Student: The target is a PaaI family thioesterase from Actinomycetota: MADAHRAAGDGTVPGKVAGRLAERIGLEFLELDPSRVVARIPVEGNTQPYGILHGGATAMLCETVASIGTALAVGMEKQVMGIELNVNHIGAVKEGHVTAIGMPLHVGRSTAVWDVKVHDDESRLIAAGRLTLVIREPRRDE

The starting binder is a nanobody: DVQLQASGGGSVQAGGSLRLSCVASQNLDDFFYLGWYRQVPGSQRERVALIIDSATNYAGSVEGRFTISRDNAKNSIYLQMNNLKPEDSAVYYCRAFDSGSYWGQGTQVTVSS

Backbone model:
Amino acid sequence: MADAHRAAGDGTVPGKVAGRLAERIGLEFLELDPSRVVARIPVEGNTQPYGILHGGATAMLCETVASIGTALAVGMEKQVMGIELNVNHIGAVKEGHVTAIGMPLHVGRSTAVWDVKVHDDESRLIAAGRLTLVIREPRRDE
Amino acid sequence: DVQLQASGGGSVQAGGSLRLSCVASQNLDDFFYLGWYRQVPGSQRERVALIIDSATNYAGSVEGRFTISRDNAKNSIYLQMNNLKPEDSAVYYCRAFDSGSYWGQGTQVTVSS
């Protein structure tokens, strides 16, 4: 049993919103396959001070896509942790959603490398990401 | 104190159908993902299906025959199992995950040829 942070109702333990960053930014998975993961986030609620989508939100989208894709490929019981994230932000987006499509470049025993492309609602490329993740066996007490 | 209660298992002949249910003690939106796993004695639990938001993923051996779904109003997760085969015989466990795992107690499915 590996319930590390679940408690209800008292305000001192993470609830749905506080316990999951993906939920805080409105991340929604659209496709789940070890060779292709698709997810999106809304621009609304994720803007930087000038009213365009914050690059950090896009980076988090890329990280989550690659992490879940790796877990699907190697086993959902494994611990998968990002160790390198590179994102080039190419286009500004002021409204709607951005959609990330992740595909693995390498899935080995202990590491995975993913390529993630992010597009706006008009299919324009707005970011390109590369992630390296480490894969560890679950801890014995999990 | 999340609790998951699985039900709906039973015995069925090959080609038949069963619908598994799993009721959670709290809102399903509290969890990052939900799924069904199965275990044959002597083997590790294997993933059968999972659902995150509206996206689903299935083990290749059940794709096209099984469907995972959820009903948030009833705090319930379902596995519709069609065209059952003897190799589908196992104990089926529902799972909910958010930083840790919660497991149902299991429900036995037995498919005779």

Where do they meet?

Tutor: At a largely hydrophobic patch of the target, with F29 and L32 in strand structure, I68 and L72 in helix, and M76 in a loop. The binder approaches with CDR1 and CDR2. Numbering is sequential along each chain, not an antibody scheme. All structures and binding effects here come from computer prediction rather than laboratory measurement.

Student: Each mutation is in the binder and is judged against the parent sequence, the best so far. Suppose I say F31→M impairs recognition of the target. True?

Tutor: True, predicted recognition suffers badly. In CDR1, F31 makes a backbone hydrogen bond to target R20, whereas the mutant has no reliable binding pose. Methionine has the same backbone, so that contact doesn't explain the loss. Perhaps the ring helps shape the loop.

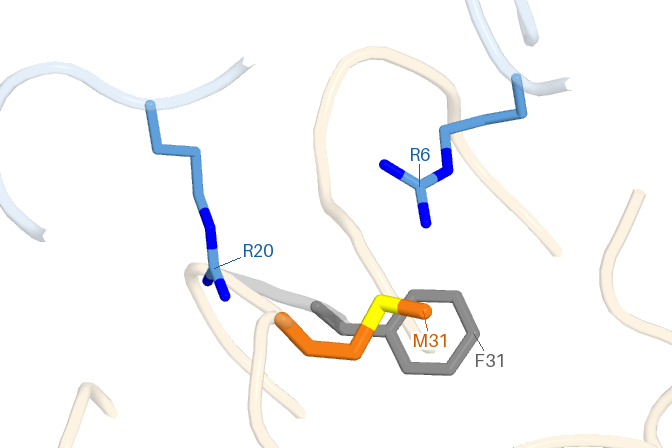
F31→M overlaid on the parent pose near target R6 and R20, with the old side chain gray, the new one orange and target residues blue. These views use one predicted model apiece and draw its polar contacts as dashes; a bond that most other predictions lack is treated as absent in the text.

Student: Does N57→R favour binding or disfavour it?

Tutor: It strongly disfavours it, in the prediction. N57, in CDR2, hydrogen-bonds to the backbone of target L32 and rests against L32 and L72. With arginine, no convincing complex forms. A long, charged side chain probably fits poorly between those leucines.

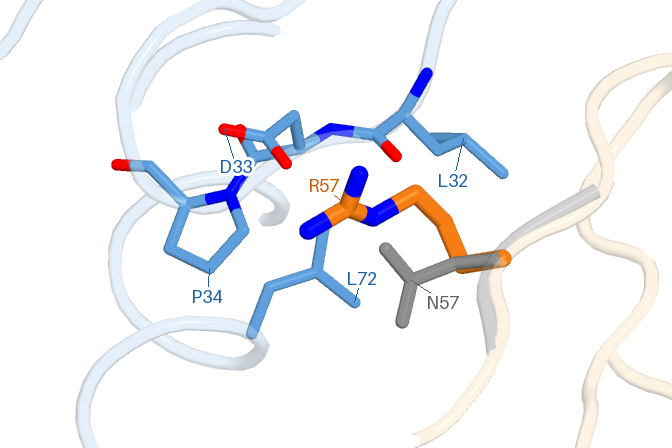
N57→R overlaid on the parent pose, with target L32, D33, P34 and L72.

Student: After S101→E, does the binder bind more or less avidly?

Tutor: Apparently neither; predicted binding looks unchanged. Neither residue at this CDR3 position makes lasting contact with the target. The pose shifts and binder D29 loses its backbone hydrogen bond to target R20, at no evident net cost. The parent sequence stays.

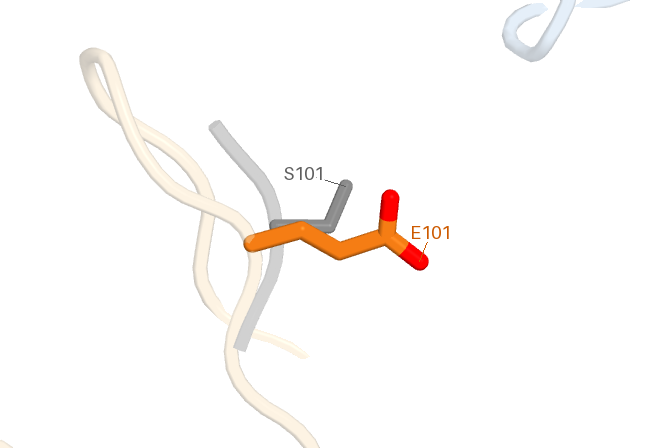
S101→E, with no target residue close enough to draw.

Student: Does Y33→W raise, lower or preserve binding?

Tutor: It preserves it, as modelled. Both aromatic rings at this CDR1 position lie against target M76, a flexible, nonpolar partner that suits either. The pose moves, and binder D29 again loses its bond to target R20. The mutation is not carried forward.

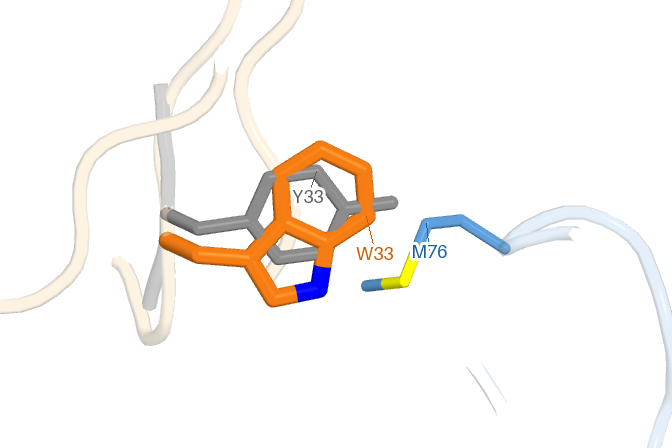
Y33→W beside target M76.

Student: Does A55→P weaken the interaction?

Tutor: Yes, it is predicted to weaken it severely. A55, in CDR2, nestles against target F29, L30, E31 and L32, while the proline mutant has no dependable pose. Proline restricts the backbone and removes its amide hydrogen, which may distort a loop lying this close to the target strand.

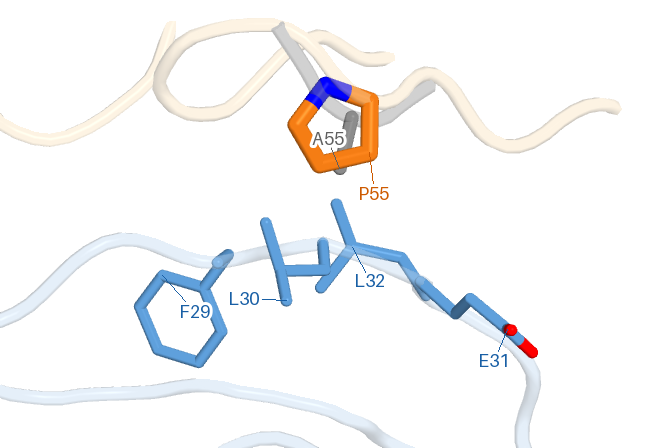
A55→P with target F29, L30, E31 and L32.

Student: Should D53→Q be considered a downgrade from the parent sequence?

Tutor: No, a predicted upgrade. D53, in CDR2, sits against target E28 and hydrogen-bonds to the backbone of F29. In a shifted pose, Q53 bonds to the backbones of both L27 and F29. Glutamine is longer and can donate as well as accept hydrogen bonds, and removing a negative charge beside E28 plausibly helps too. This mutant becomes the parent sequence.

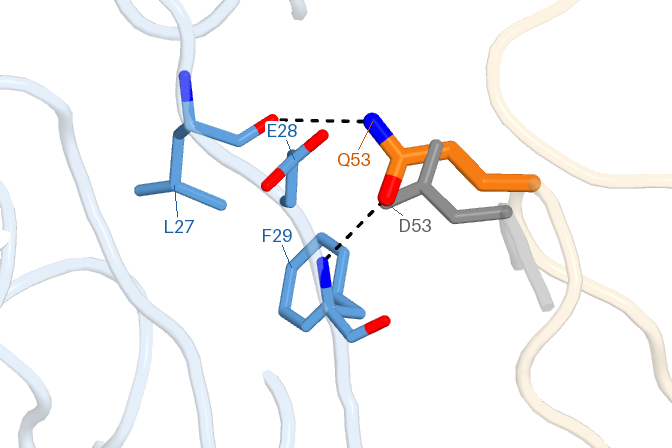
D53→Q with target L27, E28 and F29.

Student: Is it true that F32→V impairs recognition?

Tutor: True, modelled recognition is greatly impaired. The F32 ring, in CDR1, lies against target F29 and I68. Valine only grazes the target's loop residues K16, V17 and G19 as the pose shifts. It is hydrophobic but seems too short to reach the ring's partners.

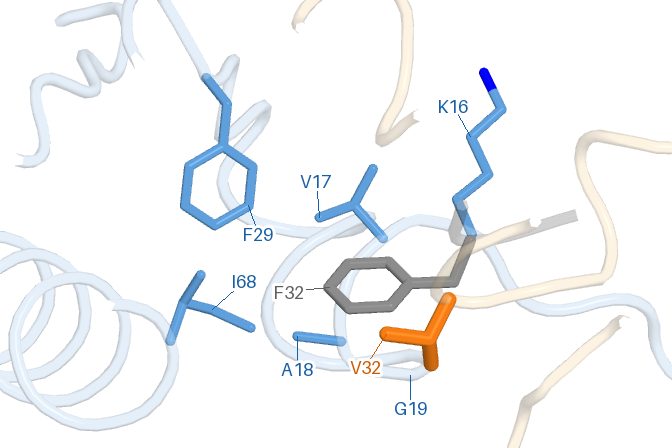
F32→V with target K16, V17, A18, G19, F29 and I68.

Student: With Q53 in place, does Y33→W favour binding or disfavour it?

Tutor: The prediction now favours it, and W33 joins the parent sequence. Target M76 is the partner both before and after, so the contacts don't explain the gain. The larger ring may cover the methionine better in the pose adopted with Q53. A mutation that is neutral in one background can help in another.

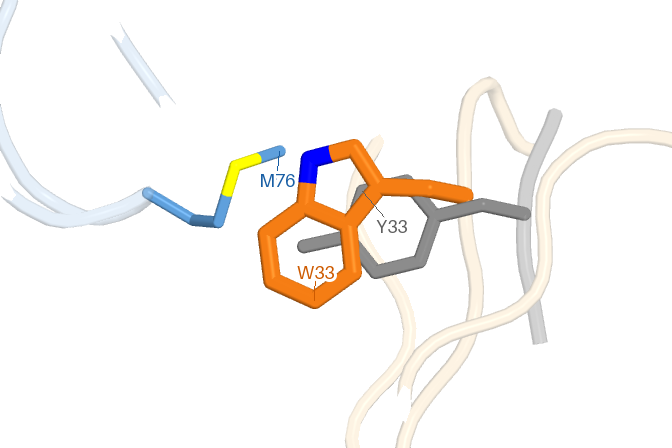
Y33→W beside target M76.

Student: Does the N57→I mutant bind more or less avidly?

Tutor: Much less avidly, the prediction suggests. Isoleucine touches target L32, P34 and L72, but the hydrogen bond to the L32 backbone disappears. The pose also shifts, and binder I52 loses contact with target I68. Extra nonpolar contact seems a poor trade for that bond.

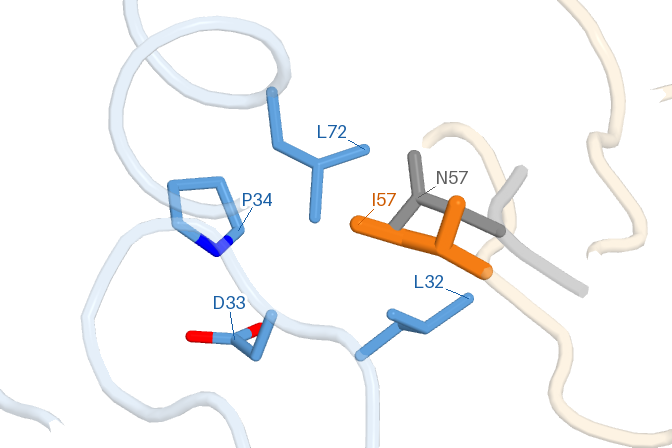
N57→I with target L32, D33, P34 and L72.

Student: Do S54→R, N57→S and S99→G together raise, lower or preserve binding?

Tutor: They raise predicted binding, and all three enter the parent sequence. S57 keeps asparagine's contact with target L32 and the hydrogen bond to its backbone. Positions 54 in CDR2 and 99 in CDR3 make no lasting target contact before or after. The pose shifts, and the binder's framework residue R47 gains a hydrogen bond to the backbone of target L72. Since the mutations arrive together, none can take the credit alone.

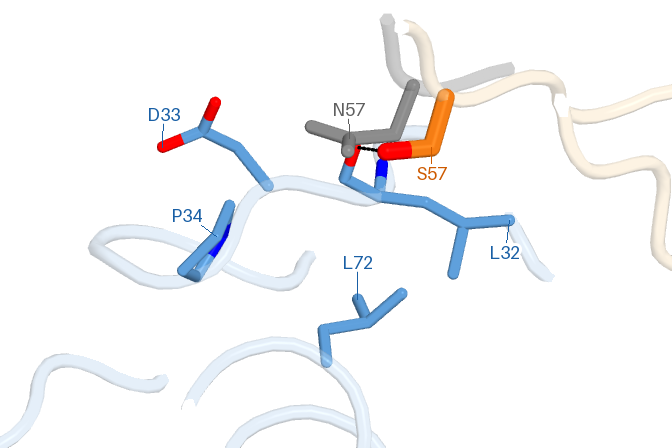
N57→S with target L32, D33, P34 and L72.

Student: In this background, does A55→P weaken the interaction?

Tutor: Yes, the predicted loss is again large. Alanine fits against target F29, L30 and L32, and proline leaves no trustworthy pose. Seeing this in two backgrounds suggests that the spot cannot accommodate proline's ring or its constrained backbone.

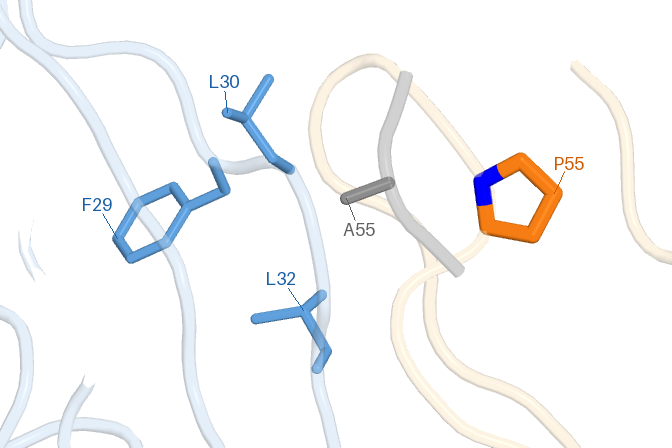
A55→P overlaid on the parent pose, with target F29, L30 and L32.

Student: Is the mutant with L50→V, I52→P and Y102→F a downgrade?

Tutor: Yes, a steep predicted downgrade, with no credible complex. In the parent's CDR2, L50 touches target M76, and I52 touches F29, L32 and I68. Y102, in CDR3, has no lasting contact. Valine shortens one hydrophobic contact and proline could bend the backbone at the other, but their effects can't be separated here.

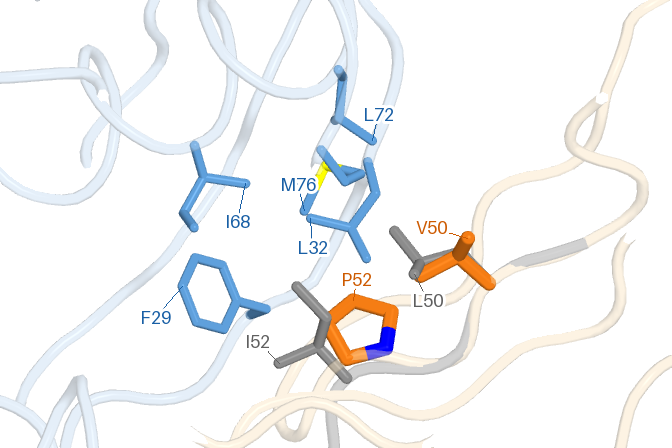
I52→P and L50→V overlaid on the parent pose, with target F29, L32, I68, L72 and M76.

Student: Suppose I say that Q53→Y, T56→Q and S57→I together impair recognition. True?

Tutor: True, predicted recognition falls sharply, and no pose is reliable. These CDR2 mutations replace Q53, which bonds to the target backbone at L27 and F29, and S57, which does so at L32. T56 only brushes target L32. Isoleucine at 57 has already fared badly alone, so it is a suspect, though the others may contribute.

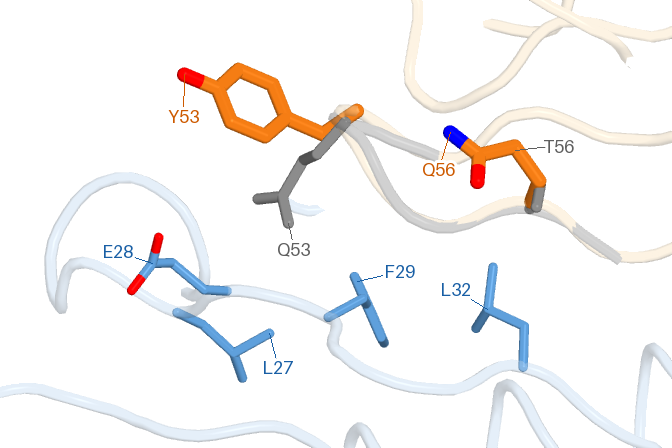
Q53→Y and T56→Q overlaid on the parent pose, with target L27, E28, F29 and L32.

Student: Does F32→N favour binding or disfavour it?

Tutor: It disfavours it, as computed. F32 spans target A18, G19, F29 and I68. In a shifted pose, asparagine just skims A18 and G19. Since polar asparagine and nonpolar valine both lose F29 and I68, the ring's size and reach probably matter.

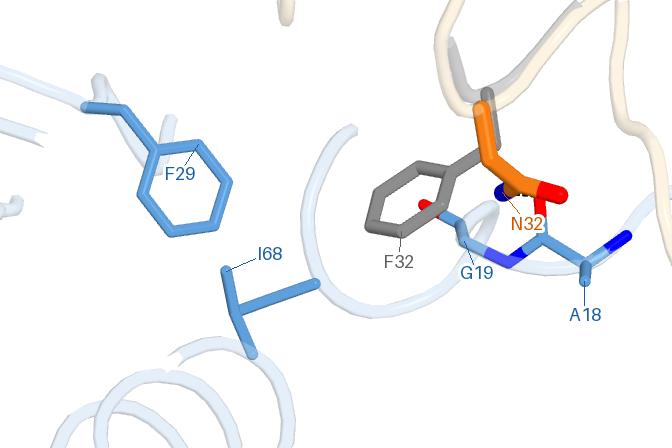
F32→N with target A18, G19, F29 and I68.

Student: After I52→S, is binding more or less avid?

Tutor: Far less avid, going by the model. I52 bridges target F29 and L32 on the strand and I68 on the helix, and the serine mutant has no convincing pose. A small polar side chain probably leaves that hydrophobic hollow unfilled.

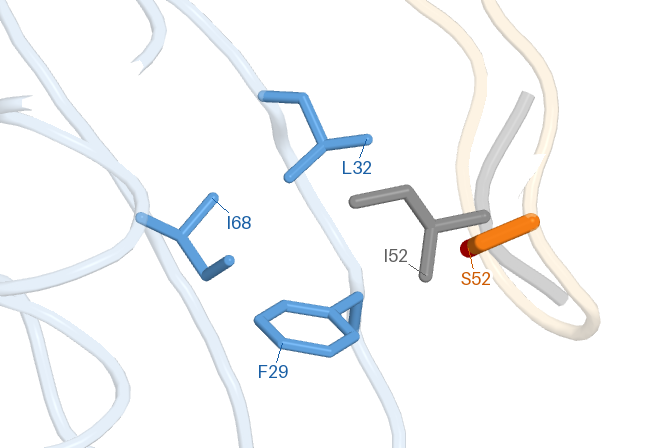
I52→S overlaid on the parent pose, with target F29, L32 and I68.

Student: Do D30→E, F32→L and Q53→Y together raise, lower or preserve binding?

Tutor: They lower predicted binding greatly, and the binder adopts a different pose. Position 30, in CDR1, goes from brushing target V17 to brushing K16. Binder L32 meets target K16 and V17 instead of A18, G19, F29 and I68. Y53 lies against target V13 and P14, without glutamine's bonds to L27 and F29. Losing two anchors could explain the move, but no single mutation can be blamed.

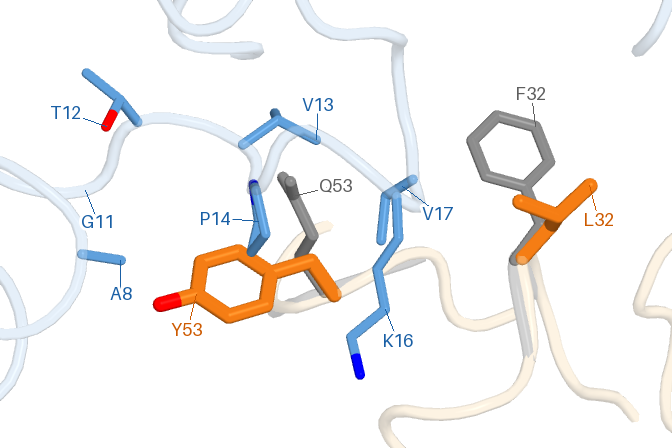
Q53→Y and F32→L, with the old binder overlaid on the new pose, near target V13, P14, K16 and V17.

Student: Does T56→I weaken the interaction?

Tutor: Yes, the modelled interaction weakens, so the parent sequence stays. Both side chains make only glancing contact with target L32. However, the pose shifts, and binder R47 loses both its hydrogen bond to the L72 backbone and its contact with M76. The cost seems to arise away from the mutation itself.

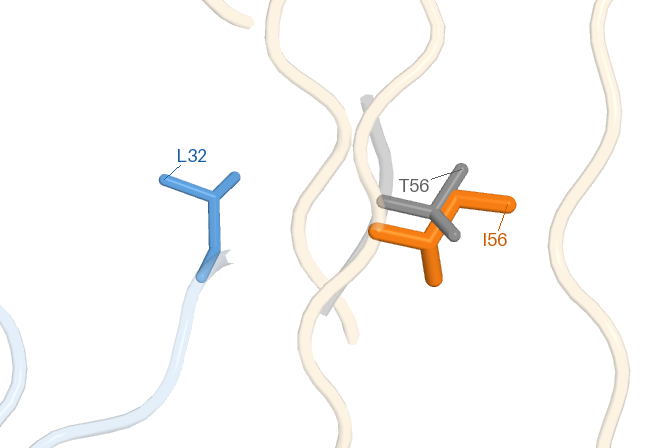
T56→I beside target L32.

Student: Which design comes out best overall?

Tutor: The one carrying Y33→W, D53→Q, S54→R, N57→S and S99→G: DVQLQASGGGSVQAGGSLRLSCVASQNLDDFFWLGWYRQVPGSQRERVALIIQRATSYAGSVEGRFTISRDNAKNSIYLQMNNLKPEDSAVYYCRAFDGGSYWGQGTQVTVSS

Its predicted binding is far better than the starting binder's, and its interface is modelled with confidence.

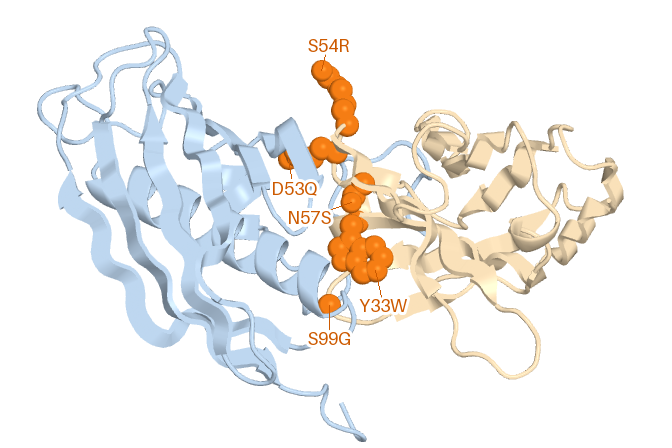
The final complex, with the target pale blue, the binder pale orange and side chains that differ from the start as orange spheres.

Student: So what does this target want from a binder?

Tutor: The predictions favour a hydrophobic centre bordered by hydrogen bonds to the target's backbone. At the centre, they favour the binder's large F32 ring against target F29 and I68, hydrophobic I52 against F29, L32 and I68, and small A55 close to the strand. Binder W33, L50 and R47 gather around target M76, with R47 also bonding to the L72 backbone. Along the strand, they favour neutral hydrogen-bonding side chains: glutamine at 53 for target L27 and F29, and a compact serine or asparagine at 57 for target L32.

They argue against shrinking binder positions 32 or 52, proline at 55, and arginine or isoleucine at 57. They also favour keeping F31 and T56, although neither side chain makes much direct contact with the target.